Biochemist: The target is an Ecp2 effector protein-like domain-containing protein, possibly just one domain of it. Its sequence is: MANSTGISWHPADHTQSTCDPSTFSESTNTDPANWRKCASLYSSWTSENGTFRLGDLNATGFTPILQTTDCTLGVKPADPCLGPFTIGDRDIKTLLETSLKEFSKGTDLGVTGNVKCATEVGSKGDVNWQISKS

The starting design is a 76-residue minibinder: GMEIFEARDKKTGEIYIAFAMVNEEGYVEILLIPKGAGPENALPYVKNIYEDVSELLKNFPEVLKVVKKLVKEALQ

Structure prediction before any mutation:
């Protein structure tokens, strides 16, 4: 199991959106995910309502928040000191859906982006994200 | 690009999430996943764009409609 201290899931009664629209770019410097595995991950998440809370993340790289075999959605706040960050289920569903629709090639899906998400300190902060194999 | 949509199995009434595209090699890729299910329940199909998939998709008319549209667009 990946060490994800500082990441917690908080269920809600209704869909949650806490971020501005994301940017999307094809990633060429990571091992790409398998899009069929990412589709399964997306499918398992379509009915989930809640938020991820990104607290203190002790990492110089991306921390997984959703993961299955050969498909990982990882996050990396640009300035961790602005945390904790909150990312809603709607934001996650949009990241996965748009990535699948626009960036799937052959068997592969490799995507990166930036999204501005709510913080507990009152303003939004940048969160980098990626979809990759691991 | 890929089409993602909900589709109903006409025989059972079950709802699937469908993923469909025509890839760069001229194949139609179709993946049907029961809503909320994991990968072990997924139904993958890879078919040449010239193949008639009507029998394969007889219980999924919404999927057949989308696939025909994608193939038509790919062949222009």
């Amino acid at each position: 199991m990946a060490n994800s201290t500082g990441i917690s899931w908080h269920p809600a009664d209704h869909t949650q959106s806490t971020c501005d629209p994301s940017t999307f770019s094809e990633s060429t410097n990571t091992d790409p995910a398998n899009w069929r595995k990412c589709a399964s991950l997306y499918s398992s998440w379509t009915s989930e309502n809640g938020t991820f809370r990104l607290g203190d993340l002790n990492a110089t790289g991306f921390t997984p928040i959703l993961q299955t075999t050969d498909c990982t959605l990882g996050v990396k706040p640009a300035d961790p000191c602005l945390g904790p960050f909150t990312i809603g289920d709607r934001d996650i569903k949009t990241l996965l859906e748009t990535s699948l629709k626009e960036f799937s090639k052959g068997t592969d899906l490799g995507v990166t982006g930036n999204v501005k998400c709510a913080t507990e300190v009152g303003s939004k902060g940048d969160v980098n994200w990626q979809i990759s194999k691991s | 690009g890929m089409e993602i949509f909900e589709a109903r199995d006409k025989k059972t009434g079950e709802i699937y999430i469908a993923f469909a595209m025509v890839n760069e090699e001229g194949y139609v890729e179709i993946l049907l996943i029961p809503k909320g299910a994991g990968p072990e329940n997924a139904l993958p199909y890879v078919k040449n764009i010239y193949e008639d998939v009507s029998e394969l998709l007889k219980n999924f008319p919404e999927v057949l409609k989308v696939v025909k549209k994608l193939v038509k667009e790919a062949l222009q």

Where does it sit?

Structural biologist: On a mostly helical site, formed by target residues from W35 to T46 and a second stretch around L100 and K101. Every structure and binding outcome I describe is computed rather than measured. Each candidate is built on the best design so far, the incumbent, and compared with it.

Biochemist: Binder E29, on strand 3, lies against target W35 and forms a salt bridge with R36. Does E to G at position 29 strengthen binding?

Structural biologist: No, predicted binding gets weaker. Glycine only grazes target R36, so the cost probably comes from giving up the charge pair and the packing.

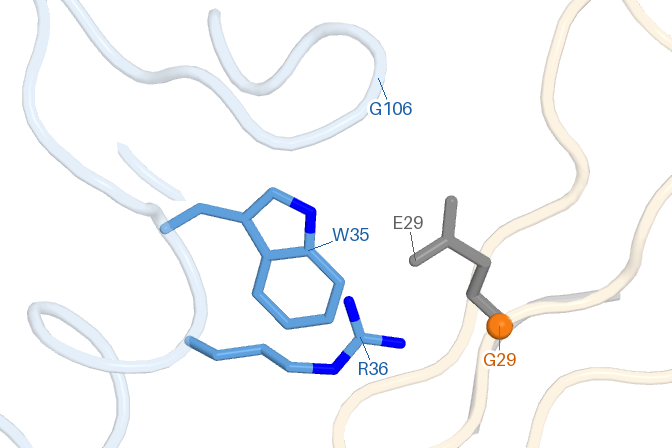
E to G at position 29 with target W35, R36 and G106, showing the old side chain in gray, the new in orange and target residues in blue. Dashes in these pictures mark polar contacts in a single prediction; the text counts only contacts that most of the models share.

Biochemist: Binder F19, on strand 2, rests against target A39 and Y42. Would F to T at position 19 help or hurt?

Structural biologist: It is predicted to hurt badly. No reliable bound arrangement emerges, so I can only infer that small, polar threonine cannot cover this hydrophobic patch.

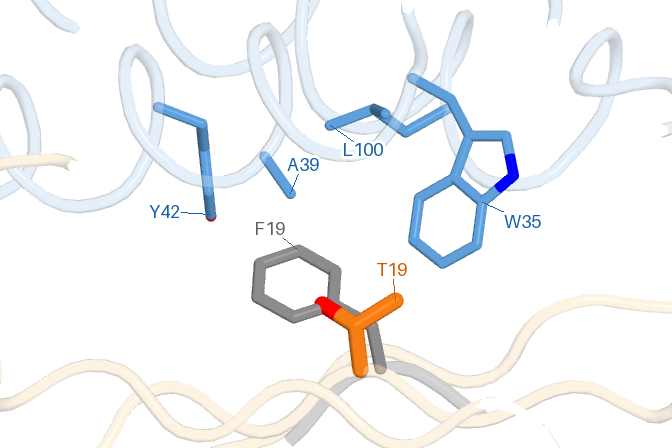
F to T at position 19, with target W35, A39, Y42 and L100.

Biochemist: Binder L56 sits in a loop without lasting target contact. Is it true, as my colleague thinks, that L to P at position 56 binds more poorly than the incumbent?

Structural biologist: No, predicted binding is comparable. Proline makes no consistent contact either, and the loop apparently tolerates its rigidity.

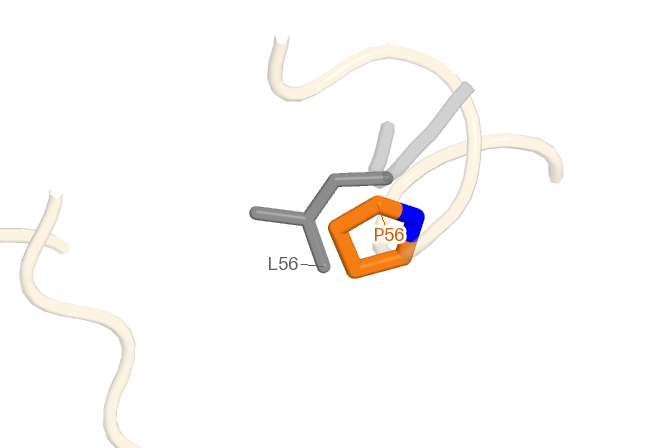
L to P at position 56, with no target residue close enough to draw.

Biochemist: Binder M2, in a loop, nestles against target W35, L100 and K101, with a backbone hydrogen bond to K101. Does M to E at position 2 tighten the hold?

Structural biologist: No, computed binding is far weaker, and the binder cannot be placed with confidence. Glutamate likely puts a charge where the target offers greasy surface, including the hydrocarbon stem of K101.

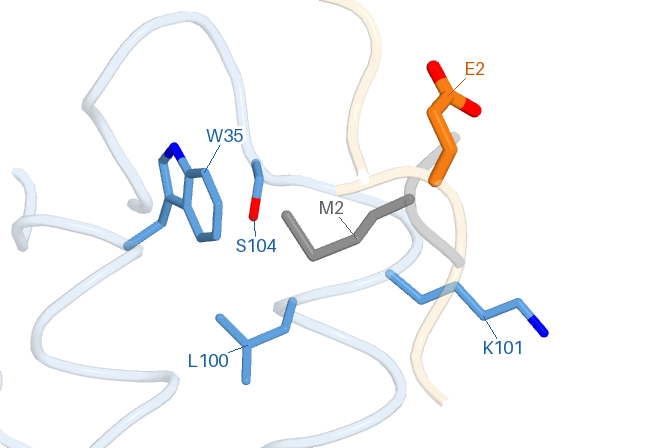
M to E at position 2, with target W35, L100, K101 and S104.

Biochemist: Binder V28, on strand 3, has no regular partner on the target. Would V to I at position 28 help or hurt?

Structural biologist: Neither, really, in the prediction. Isoleucine also stays out of the interface. Binder I4 picks up contact with target E97, without evident benefit.

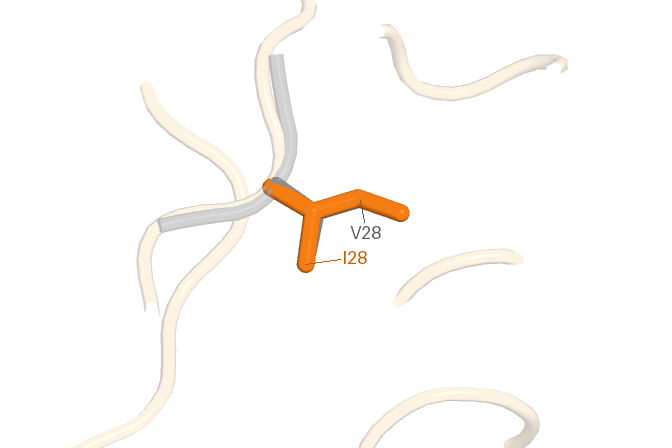
V to I at position 28, with no target residue in range.

Biochemist: Binder A37, in a loop, just brushes target S40, S43 and S44. Would A to H at position 37 weaken binding, as my colleague suspects?

Structural biologist: No, modelled binding is similar. Histidine makes backbone hydrogen bonds with target S43 and S44, which may merely replace bonds to water.

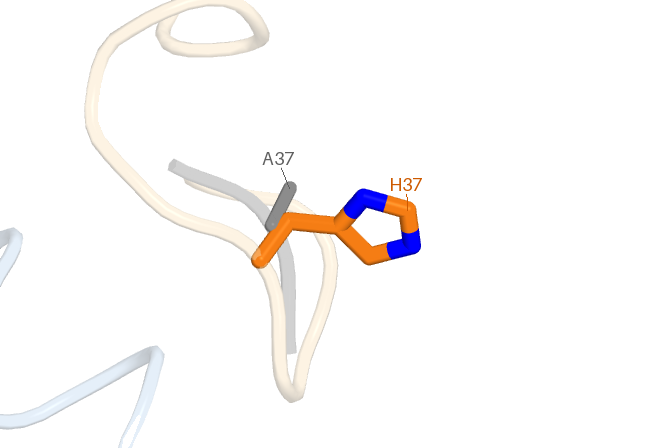
A to H at position 37, with no target residue near enough to show.

Biochemist: Back to binder F19, against target A39 and Y42. Does F to L at position 19 strengthen the interaction?

Structural biologist: No, it is predicted to weaken. Leucine touches target W35 and A39 but misses Y42. Binder I17 loses its packing against target S43 and T46, although binder G36 gains a backbone hydrogen bond to that serine. Hydrophobicity alone seems insufficient without the ring's shape.

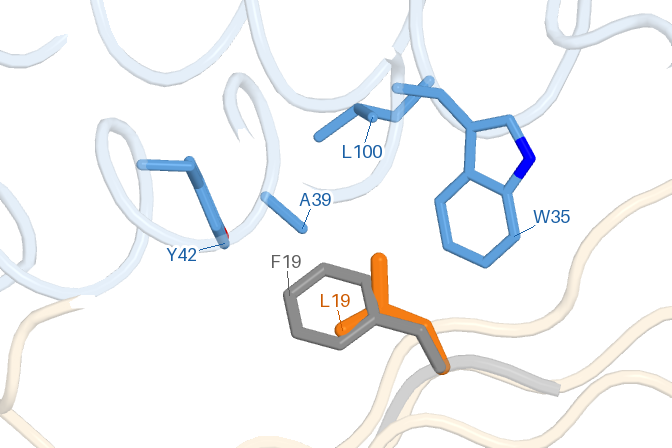
F to L at position 19, with target W35, A39, Y42 and L100.

Biochemist: Binder A37, again, only skims the three target serines. Would A to T at position 37 help or hurt?

Structural biologist: Neither, by the computed result. Threonine makes a backbone hydrogen bond to target S43, apparently too little to matter.

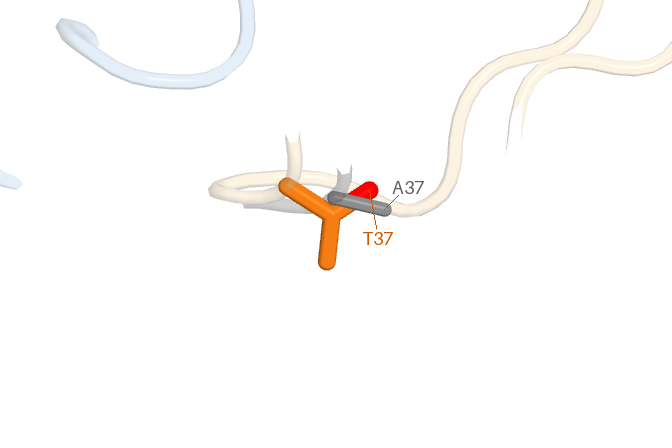
A to T at position 37, with no target residue close enough to draw.

Biochemist: Binder E29 contacts target W35 and pairs with R36. My colleague expects E to T at position 29 to bind more poorly. Do you agree?

Structural biologist: Yes, the prediction sides with your colleague, and the starting design remains the incumbent. Threonine keeps the contact with target W35 but loses the salt bridge. Glycine lacks that bridge too, suggesting that the negative charge matters.

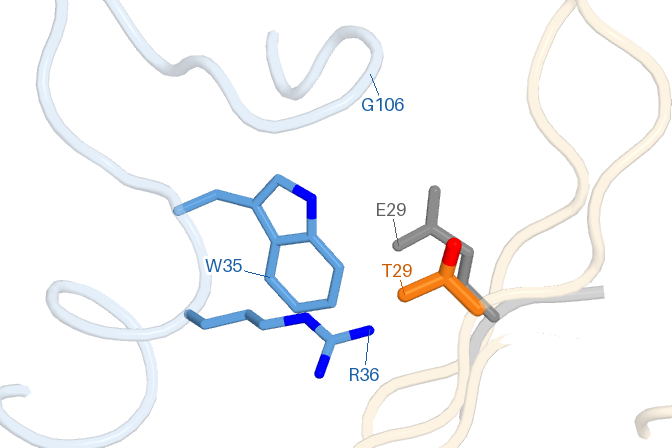
E to T at position 29, with target W35, R36 and G106.

Biochemist: Binder P44, on strand 4, scarcely reaches target R36. Does P to W at position 44 strengthen binding?

Structural biologist: Yes, predicted binding strengthens, and this candidate becomes the incumbent. Tryptophan lies against target R36. A broad aromatic ring suits arginine's flat, positively charged end, which plausibly explains the gain.

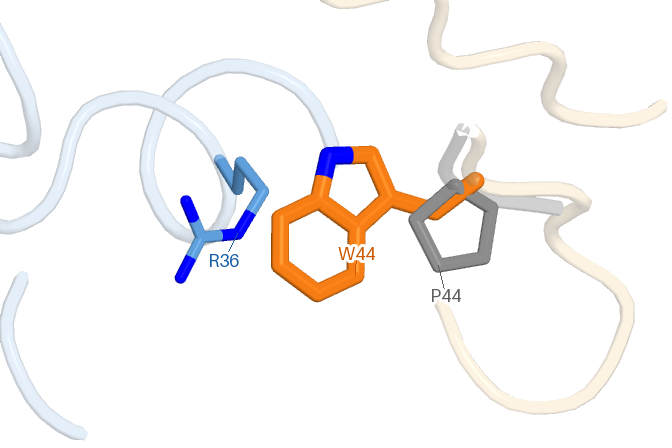
P to W at position 44, with target R36.

Biochemist: Binder F19 still covers target A39 and Y42. Would F to W at position 19 help or hurt?

Structural biologist: Hurt, and severely, according to the prediction. There is no trustworthy complex to inspect, but the larger ring may not fit where phenylalanine does.

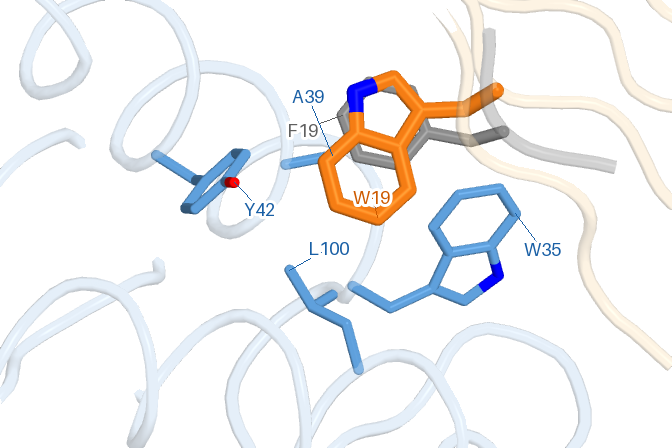
F to W at position 19, with target W35, A39, Y42 and L100.

Biochemist: Binder P39, in a loop, leans on target S40. Is my colleague right that P to D at position 39 binds less well than the incumbent?

Structural biologist: No, it is predicted to bind more strongly, and it joins binder W44 in the incumbent. Aspartate keeps the contact with target S40, adds a backbone hydrogen bond to it, and forms a salt bridge with target K37. These polar contacts probably help anchor the loop.

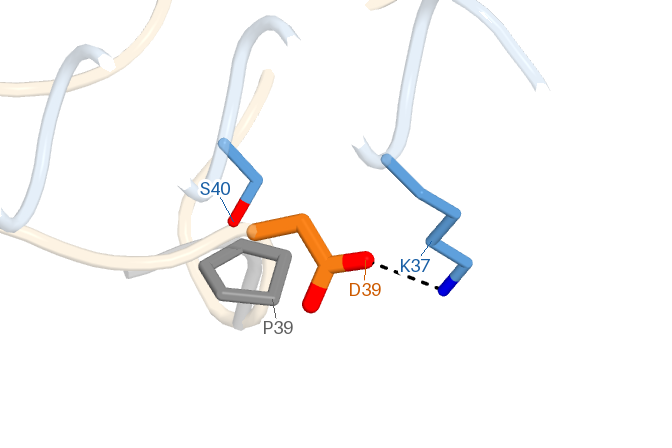
P to D at position 39, with target K37 and S40.

Biochemist: With binder F19 against target A39 and Y42, does F to V at position 19 improve the hold?

Structural biologist: No, modelled binding is much weaker. Valine touches only target W35. Binder E29 and L31 lose contact with that tryptophan, and binder M2 loses its backbone bond to target K101. The short side chain seems to unsettle the surrounding interface.

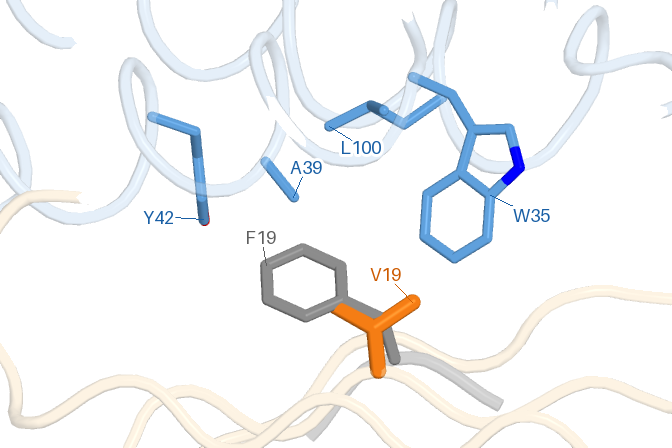
F to V at position 19, with target W35, A39, Y42 and L100.

Biochemist: Binder G1, in the terminal loop, grazes target K101. Would G to W at position 1 help or hurt?

Structural biologist: Neither, as predicted binding hardly moves. Tryptophan settles against target K101 and E102, while binder E29 loses contact with target W35. The changes may cancel, or packing at a chain end may be worth little.

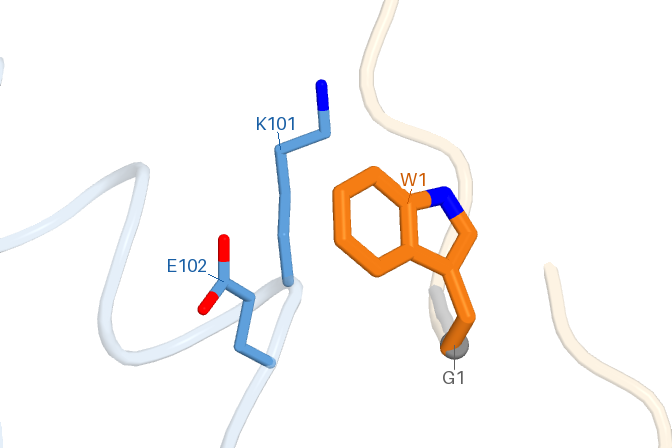
G to W at position 1, with target K101 and E102.

Biochemist: In the incumbent, the binder's loop residue G36 hydrogen-bonds to target S43, backbone to backbone. Does G to R at position 36 weaken binding, as my colleague believes?

Structural biologist: No, expected binding is comparable, so the incumbent stays. Arginine finds no stable partner, and binder P34 and A37 lose their backbone bonds to target S43. Binder D39 loses its bridge to target K37 but gains a hydrogen bond to S40. The contacts don't explain why this costs so little.

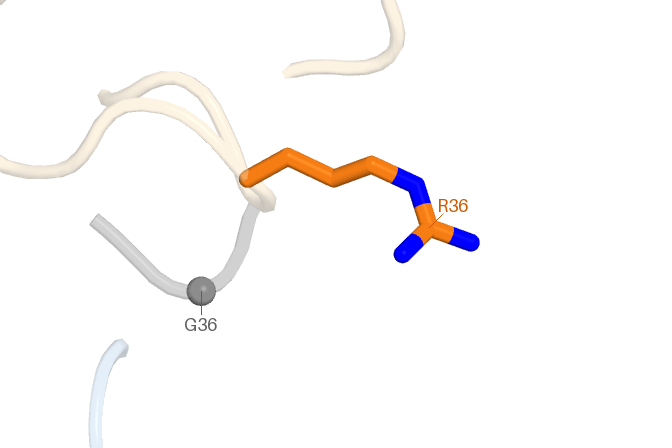
G to R at position 36, with the old binder laid onto the new pose and no target residue in range.

Biochemist: Binder A37 now makes a backbone hydrogen bond to target S43. Does A to E at position 37 strengthen binding?

Structural biologist: Yes, predicted binding strengthens, and the substitution is carried forward. Glutamate keeps that bond and adds a backbone bond with target S44. Histidine makes the same bonds in the starting design without a gain, so they cannot be the whole explanation. The negative charge, or the presence of binder D39 and W44, may make the difference.

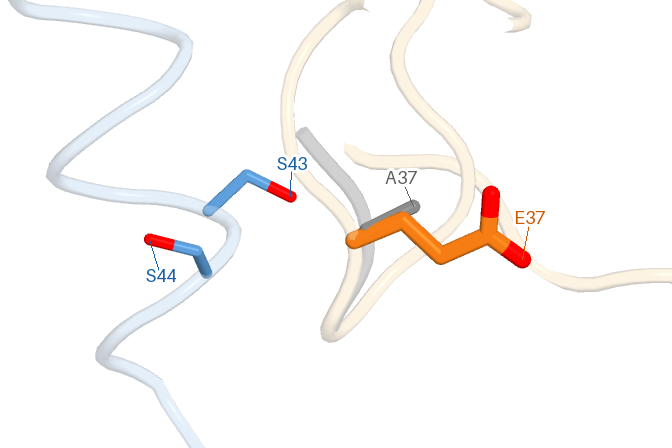
A to E at position 37, with target S43 and S44.

Biochemist: Binder I33, on strand 3, sits against target A39 and S43. Would I to Y at position 33 help or hurt?

Structural biologist: It is predicted to hurt greatly. Tyrosine contacts target A39, S40 and S43 and hydrogen-bonds to the backbone of R36. However, binder E37 loses its bond with target S44, and binder D39 trades packing against target S40 for a hydrogen bond. The bulky ring may displace the neighbouring loop.

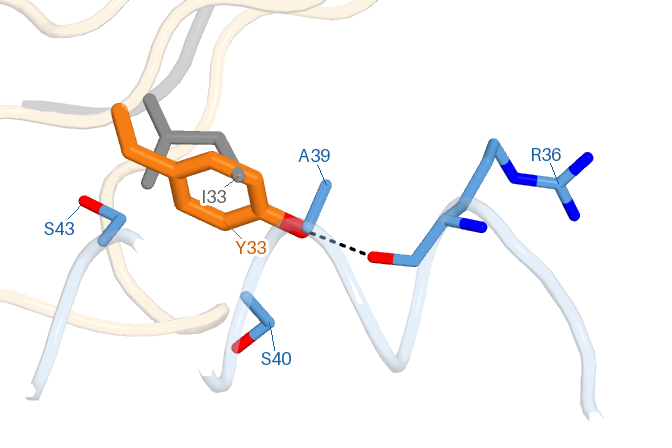
I to Y at position 33, with target R36, A39, S40 and S43.

Biochemist: Which candidate is best overall?

Structural biologist: The one combining P to W at position 44, P to D at position 39 and A to E at position 37. It is predicted to bind far better than the start, with a confidently modelled interface. Its sequence is: GMEIFEARDKKTGEIYIAFAMVNEEGYVEILLIPKGEGDENALWYVKNIYEDVSELLKNFPEVLKVVKKLVKEALQ

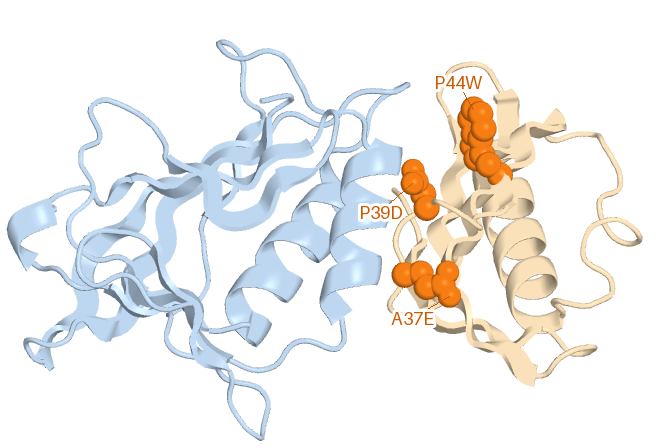
The final complex, with the target pale blue, the binder pale orange and side chains that differ from the start as orange spheres.

Biochemist: So what does this target want from a binder?

Structural biologist: The predictions favor a closely fitted hydrophobic centre. Binder M2, I4, M21 and L31 cover the target's W35, L100 and K101 patch, while binder I17, F19 and I33 cover the helix around target A39, Y42 and S43. Phenylalanine outperforms every smaller or larger replacement at position 19.

Around that centre, they favor tryptophan at binder position 44 against target R36, aspartate at binder position 39 near target K37 and S40, and glutamate at binder position 37 beside target S43 and S44. Glutamate is also preferred at binder position 29, although its salt bridge is absent from the final model.

The substitutions at binder positions 1, 28, 36 and 56 make little predicted difference. What the predictions argue against is a negative charge at position 2, losing the acid at 29, resizing the side chain at 19, or a bulky ring at 33.